The binder covered a patch on a prenyltransferase where several helices and the loops between them met. This surface mixed positively charged and polar side chains with leucines, prolines and exposed aromatic rings.

Target sequence: MRNLSKNQVKKIKDFVFKNGRLLERNLFLYFFENGNKDAVIKALLAYQNLDGGFGNGIEPDLLCPDSTAIGAETAMYILDLLEYVDNEITDHLFAWIIKEQNEEGYINHPPKNLYNYPFQEWWSNPDDLRIFALSGFLKKWGLKDATFFEKVKYFYSNSSLPNEFTFYEYPYFIYLKYLGKNKEEKKMLQQIINQFPSIFEKNKEHYPLFGRHWYHALDIVDKKVVENEADNFLNGLKDDGGLKIIYQNFPWWRPIWTLDGLIIAKIWGIIDFQSD

Starting binder, a 72-residue minibinder: MKKRKEVIKELIEDLKTMLKYVDDESSYMPIIDIEKQYFKANGEDFYFFDINFSKGPQEIIKDLIKEKEKEL

Backbone model:
Amino acid sequence: MRNLSKNQVKKIKDFVFKNGRLLERNLFLYFFENGNKDAVIKALLAYQNLDGGFGNGIEPDLLCPDSTAIGAETAMYILDLLEYVDNEITDHLFAWIIKEQNEEGYINHPPKNLYNYPFQEWWSNPDDLRIFALSGFLKKWGLKDATFFEKVKYFYSNSSLPNEFTFYEYPYFIYLKYLGKNKEEKKMLQQIINQFPSIFEKNKEHYPLFGRHWYHALDIVDKKVVENEADNFLNGLKDDGGLKIIYQNFPWWRPIWTLDGLIIAKIWGIIDFQSD
Amino acid sequence: MKKRKEVIKELIEDLKTMLKYVDDESSYMPIIDIEKQYFKANGEDFYFFDINFSKGPQEIIKDLIKEKEKEL
């Protein structure tokens, strides 16, 4: 068991409150100081559009207001952390997902107004595989819409999976974990899992284990890897309480993924938090 | 949907909380986003707060609280 002293926890809190959004501030209070879940939900609602989708910079390096599949995934991650499903927010989100799912089974990206707002360059590329991440959450949440899942399976059946995976192919793991049933799909799932050590080592600077990006794999990753990465997370905290800056043009990522790491560490139960 | 007056009261409370932590080196992004967080979540089309960048983050929050209190 690793320890964060009261002083270290206060530094992290001060960093998150100083530099984070209302969403991060309320998430911190909820997970670490008995804060109100309703406050997190209210902060999250600011990113939901009238069409039921999520945009408006909920993904912090995609500031376009338009609803996107990545905005939906980010919202679903937070909703899943809160165990806040089967409600009006998720009903409207599901309606948006169904409406936007095209005949090929995915949601189109980029959004119409992308170029009118700041974004990381990769958000100008297609993001078709994101539908697998959305479908994983929806399956976990007990969605029964056969037409939706049949379209997702159709899209998977038309995909060409590479032999060597990068983190870009992580959505295939999500699909296979939650929707994969046949012998070939179970074999492919195991092949991807066998590559996790390589994928993680190549991508850990931008996709740390203690973060939202590995969320669906947390119950699969080797306990020894988790314990080693807890040390790396703690050693990576700077004197101001936050993780280092990775994206110079989007510095508000710092409070977000610092908090992600802290929340995931709490969920794992591998770091002892001495807060008040 | 909540009434506008209730939304403004909640916004003021969160601005006061933000003021406890923000200093001259704080990011402006959370400040410019906060009105959107409150009004958009309650069905109002409000996207960006105009920020006077000649002021520091604390003064901007104080000005915003004062302005919103006038709406009560």

All structures and binding outcomes described here were computed rather than measured. Each design added mutations to the parent sequence, meaning the best binder up to that point, and was compared with it. At the outset, the parent sequence could not be placed on the target with confidence.

E10N with S26N seemed to diminish predicted affinity. The pair removed a negative charge from the binder's first helix and put an amide in place of a loop hydroxyl. Neither version had a dependable pose, so contacts could not explain the decline.

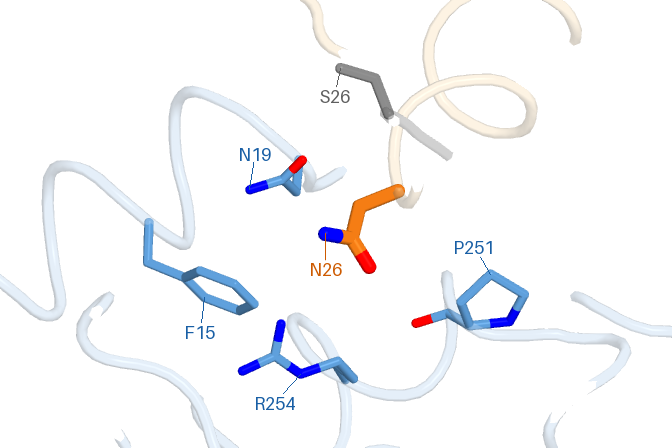
S26N near target Phe15, Asn19, Pro251 and Arg254, with the old binder laid onto the new pose, the old side chain gray, the new one orange and target residues blue. Dashes in these pictures mark polar contacts in a single prediction; a bond that most other predictions lack is treated as absent in the text.

In terms of predicted binding, D23Y with F48Y made the binder inferior to the parent sequence. Both mutations put tyrosine in loops. Tyrosine can pack and hydrogen-bond at once, but the placement remained too uncertain to identify a partner for either ring.

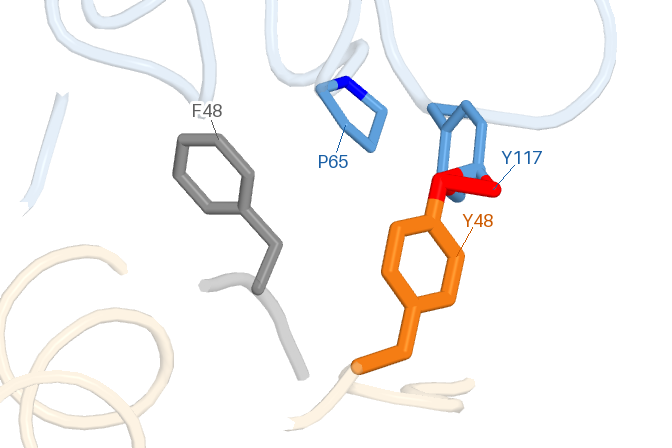
F48Y near target Pro65 and Tyr117, with the old binder laid onto the new pose.

The binder bearing E10L and D14G was predicted to engage the target less tightly than the parent sequence did. Its first helix lost two acids and gained a glycine, which tends to loosen helices. Either effect could have mattered, though no reliable pose showed it.

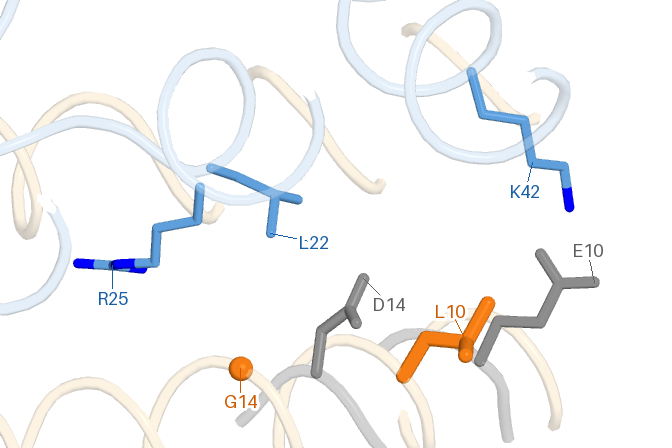
E10L and D14G with target Leu22, Arg25 and Lys42.

The computed effect of D23Q with D33W was negative. A loop aspartate became a neutral amide, and an aspartate in the second helix became a bulky indole. The added hydrophobic surface did not settle the binder into a defined position.

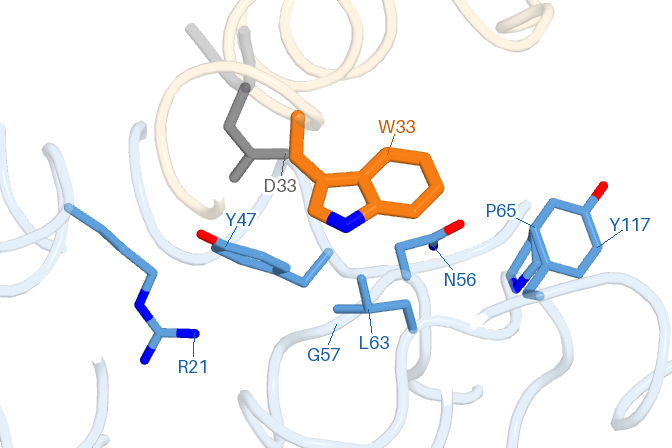
D33W with target residues including Arg21, Tyr47, Leu63 and Tyr117.

D14W, P30N and K40N together produced looser modelled binding than the parent sequence. They replaced an acid in the first helix and both a proline and a lysine in the second. With the pose still unresolved, no one mutation could be blamed.

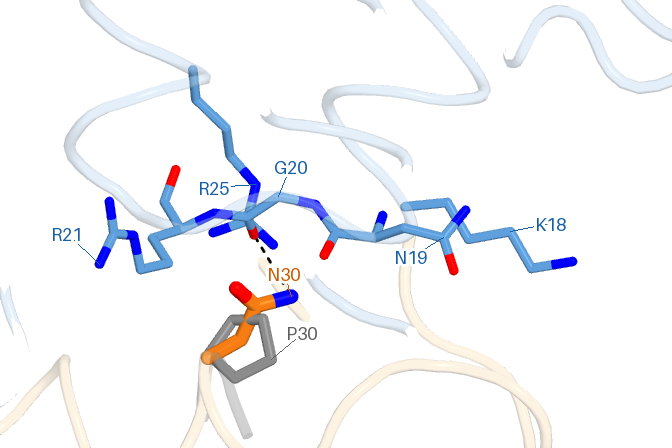
P30N with target Lys18, Asn19, Gly20, Arg21 and Arg25.

The S26D and D33R variant performed worse than the parent sequence in the prediction. It added an acid to a loop and reversed a charge in the second helix. Arginine may have been a poor match for the target's own basic residues, but no trustworthy contacts supported that inference.

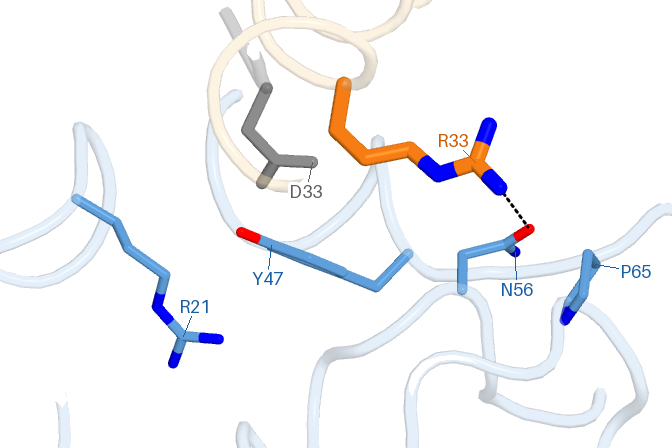
D33R with target Arg21, Tyr47, Asn56 and Pro65.

E10F with A41N seemed to leave predicted affinity about intact. An aromatic ring entered the first helix and an amide entered the second, without yielding a credible pose. The design offered no advantage and was set aside.

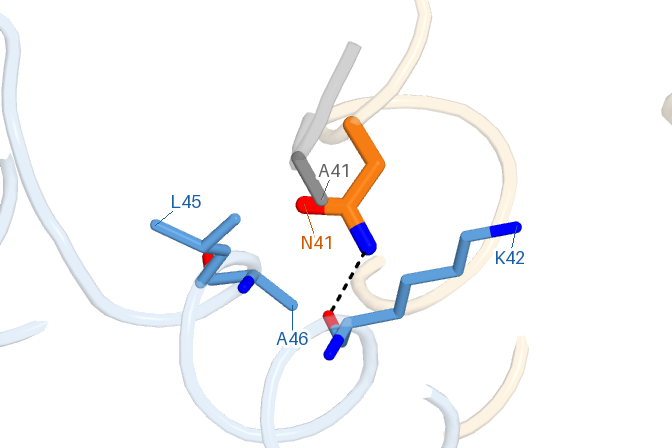
A41N with target Lys42, Leu45 and Ala46.

D23F with A41I presumably made the binder inferior, judging by computed binding. Both mutations added hydrophobic bulk, one in a loop and one in the second helix, and the placement stayed uncertain. Every design that had replaced binder Asp23 had now declined, although always with a second mutation present.

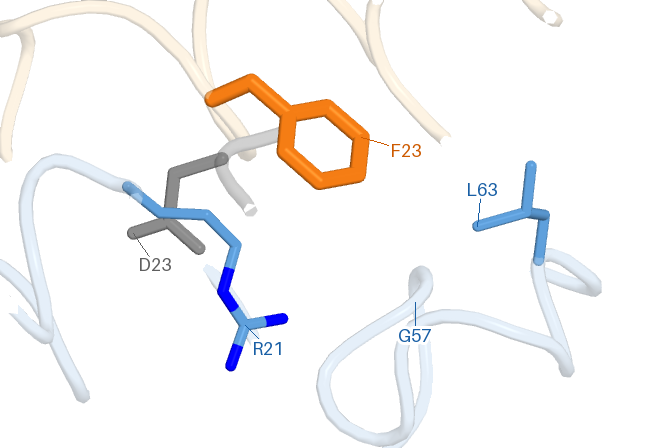
D23F near target Arg21, Gly57 and Leu63, with the old binder laid onto the new pose.

The binder bearing T17D and Y47D was expected to engage the target about as tightly as the parent sequence did. Extra acids in the first helix and a loop were not enough to define an interface, and the starting binder remained the parent sequence.

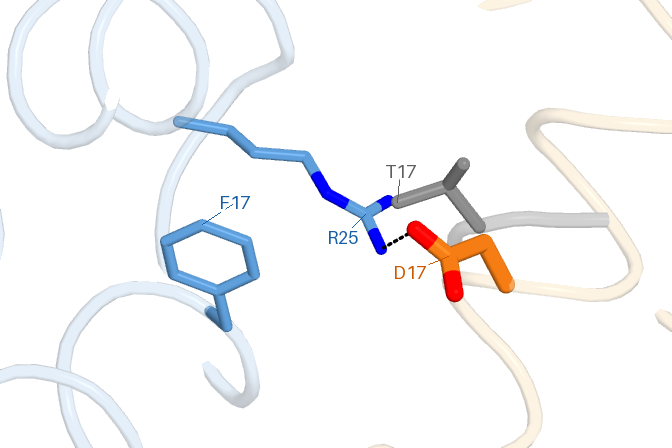
T17D with target Phe17 and Arg25.

The predicted effect of T17D, I32M and F48P together was positive. A confident pose emerged, yet the new residues contributed little direct contact. Binder Met32, in the second helix, only grazed target Leu63, while Asp17 in the first helix and Pro48 in a loop had no lasting partner.

The benefit may have been indirect, since proline restricts a loop and methionine is more adaptable than branched isoleucine. T17D had already appeared in a neutral design, but none of the three was tested alone. All were carried into the new parent sequence.

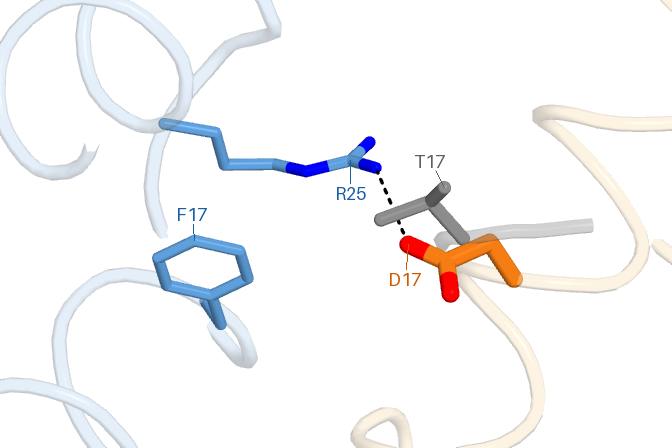
T17D with target Phe17 and Arg25.

P30A with D33E, compared with this parent sequence, produced looser predicted binding. In the binder's second helix, Pro30 had rested against target Asn19 and Gly20, while Asp33 had packed against target Tyr47 and hydrogen-bonded to it. After the mutations, the pose was no longer reliable. Glutamate kept the charge but reached one carbon farther, and alanine lacked proline's rigid ring, so shape may have mattered at either site.

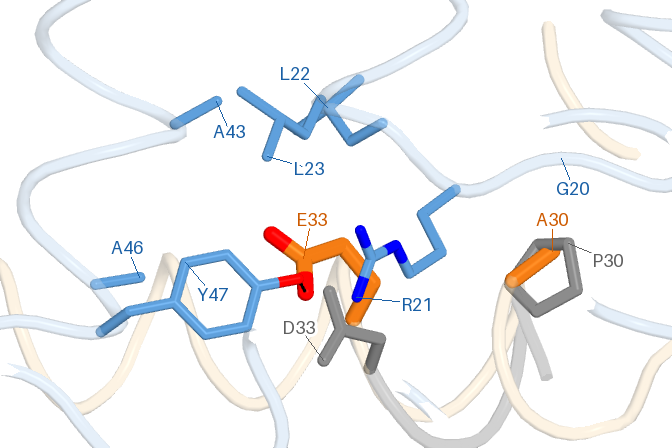
D33E and P30A with target residues including Gly20, Arg21, Leu22 and Tyr47.

The D14H and P30K variant performed far worse than the parent sequence in the model. Binder Asp14 had formed a salt bridge with target Arg25, which a mostly neutral histidine could not be expected to maintain. Lysine replaced the compact Pro30 beside target Asn19 and Gly20, potentially bringing positive charge to an already basic stretch. The defined pose disappeared, and either mutation could have been responsible.

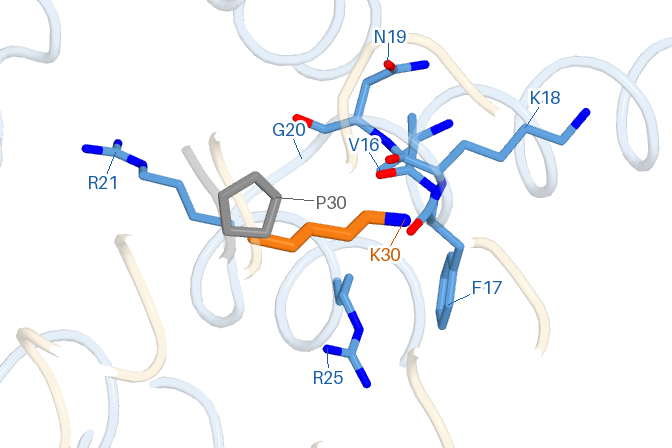
P30K near target Lys18, Asn19, Gly20 and Arg21, with the variant laid onto the earlier design's pose.

E10K with S27V seemed to diminish computed affinity. Binder Glu10 had formed a salt bridge with target Lys42, and the mutation left two positive charges close together instead. In the loop, binder Ser27 had packed against target Asn19 and made a backbone hydrogen bond to it. Valine lost that bond, though it touched Asn19, Pro251 and Trp252.

Elsewhere, binder Met29 gained contact with target Leu63, and binder Lys2 was no longer close to the like charge of Lys42. These gains apparently failed to offset the lost polar interactions.

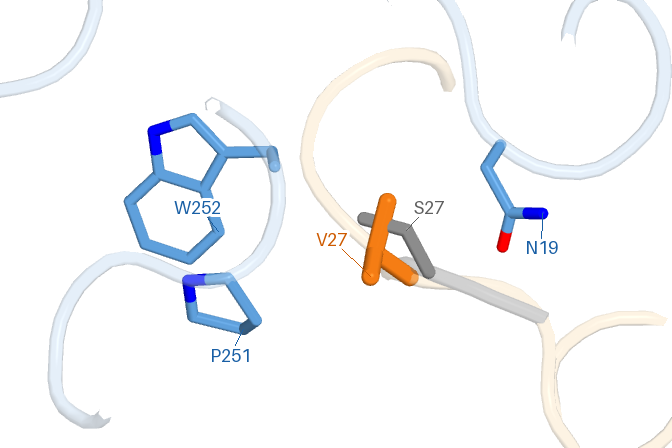
S27V with target Asn19, Pro251 and Trp252.

In terms of predicted binding, S27G with M29G made the binder superior to the parent sequence. Gly27 gave up the serine's hydrogen bond and only brushed target Lys18 and Asn19. At the start of the second helix, Met29 had packed against target Arg21 and Trp252, whereas Gly29 formed a backbone-to-backbone hydrogen bond with Asn19. Removing side chains plausibly let the main chain approach more closely.

The pose shifted, bringing binder Met18 against target Leu22, binder Tyr28 against Trp252, and binder Ser26 into a hydrogen bond with Asn19. Binder Asp23 lost a salt bridge with Lys18, Pro30 left Asn19, and Lys2 moved away from the like charge of Lys42. Both glycines joined the parent sequence.

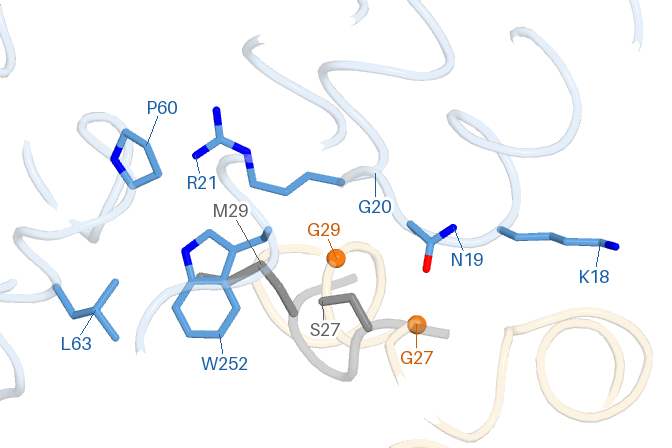
M29G and S27G with target residues including Lys18, Asn19, Arg21 and Trp252.

The binder bearing K36L and Q37M was predicted to engage the target far more tightly than the parent sequence did. Both sites lay in the second helix. Lys36 had packed against target Asn56, while Leu36 lay against target Tyr47, whose ring suited a nonpolar neighbor. Gln37 had touched target Leu22 and Ala43 and hydrogen-bonded to the Ala43 backbone, yet Met37 held no consistent contact.

The pose moved again. Binder Asp23 gained packing with Lys18 and Asn19, while the Met18 contact with Leu22, the Ser26 bond to Asn19 and the Met32 contact with Leu63 were lost. Binder Glu25 also came near the like charge of target Asp240. Leucine's fit was a plausible contributor, but the contacts did not fully explain so large a gain. Both mutations were kept.

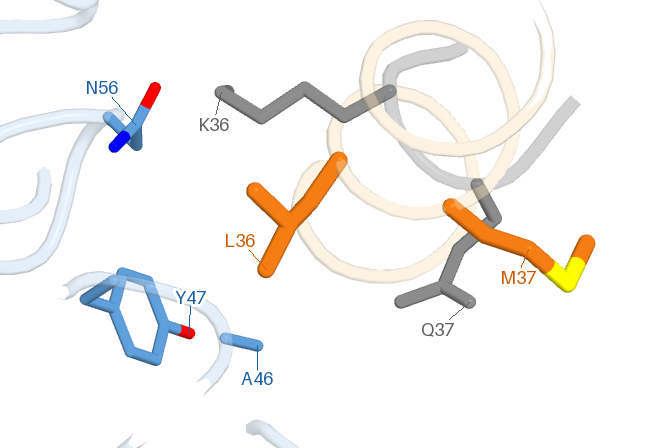
K36L and Q37M near target Ala46, Tyr47 and Asn56, with the old binder laid onto the new pose.

The computed effect of P30A, D33E and Y47N together was strongly negative. In the parent sequence, binder Pro30 again touched target Asn19. Binder Asp33 packed against Arg21 and Leu22, hydrogen-bonded to the Leu22 backbone and formed a salt bridge with Arg25. The binder's loop residue Tyr47 lay against target Tyr117 and Pro118.

The variant had no dependable pose. P30A with D33E had already fared poorly, and losing the aromatic ring may have added to the damage, although the parent sequences differed.

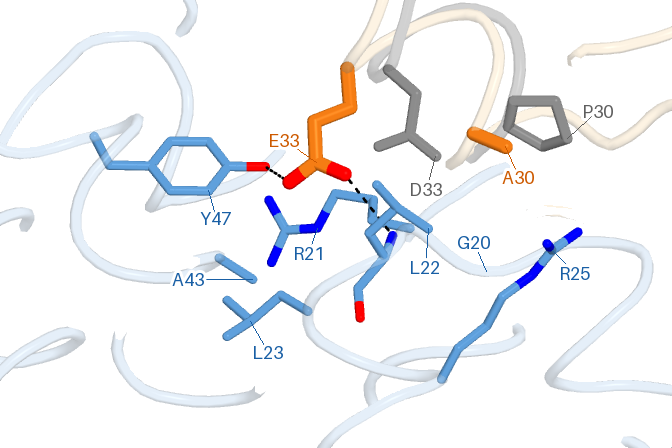
D33E and P30A with target residues including Gly20, Arg21, Leu22 and Arg25.

The best design overall therefore carried T17D, S27G, M29G, I32M, K36L, Q37M and F48P. It had a confident modelled interface and was predicted to bind far better than the starting binder.

Final sequence: MKKRKEVIKELIEDLKDMLKYVDDESGYGPIMDIELMYFKANGEDFYPFDINFSKGPQEIIKDLIKEKEKEL

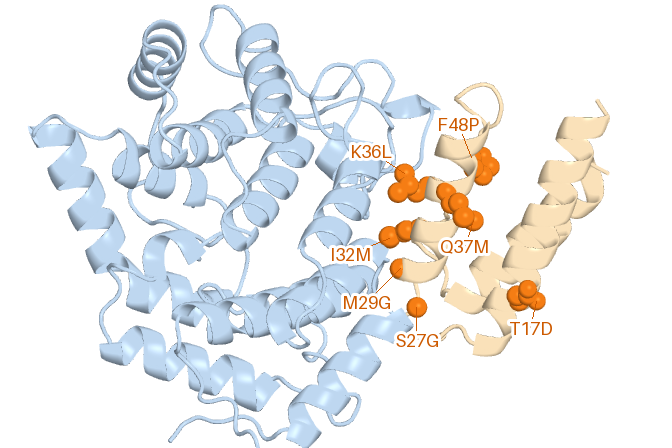
The final complex, with the target pale blue, the binder pale orange and side chains that differ from the start shown as orange spheres.

The predictions favored a close backbone approach to target Asn19, with binder Gly27 and Gly29 hydrogen-bonding through their main chains and Pro30 packing alongside. Nearby, binder Asp23 touched Lys18 and Asn19, and Ser26 hydrogen-bonded to Arg254. They also favored a short acid at binder position 33, where aspartate could reach both target Arg25 and the Leu22 backbone. Binder Lys40 added a hydrogen bond to the Ala46 backbone.

Around these polar anchors, the models favored nonpolar and aromatic packing. Binder Tyr28, Met32 and Phe53 met target Trp252, Leu36 met target Tyr47, and Phe39 met Pro65. Binder Tyr47 covered Tyr117 and Pro118, while Ile51 and Phe53 covered Leu63.

The predictions argued against replacing binder Pro30, Asp33 or Asp14, adding bulk at position 27, or facing target Lys42 with another positive charge. Because mutations were always tested in groups, these were preferences of combinations rather than established effects of single residues.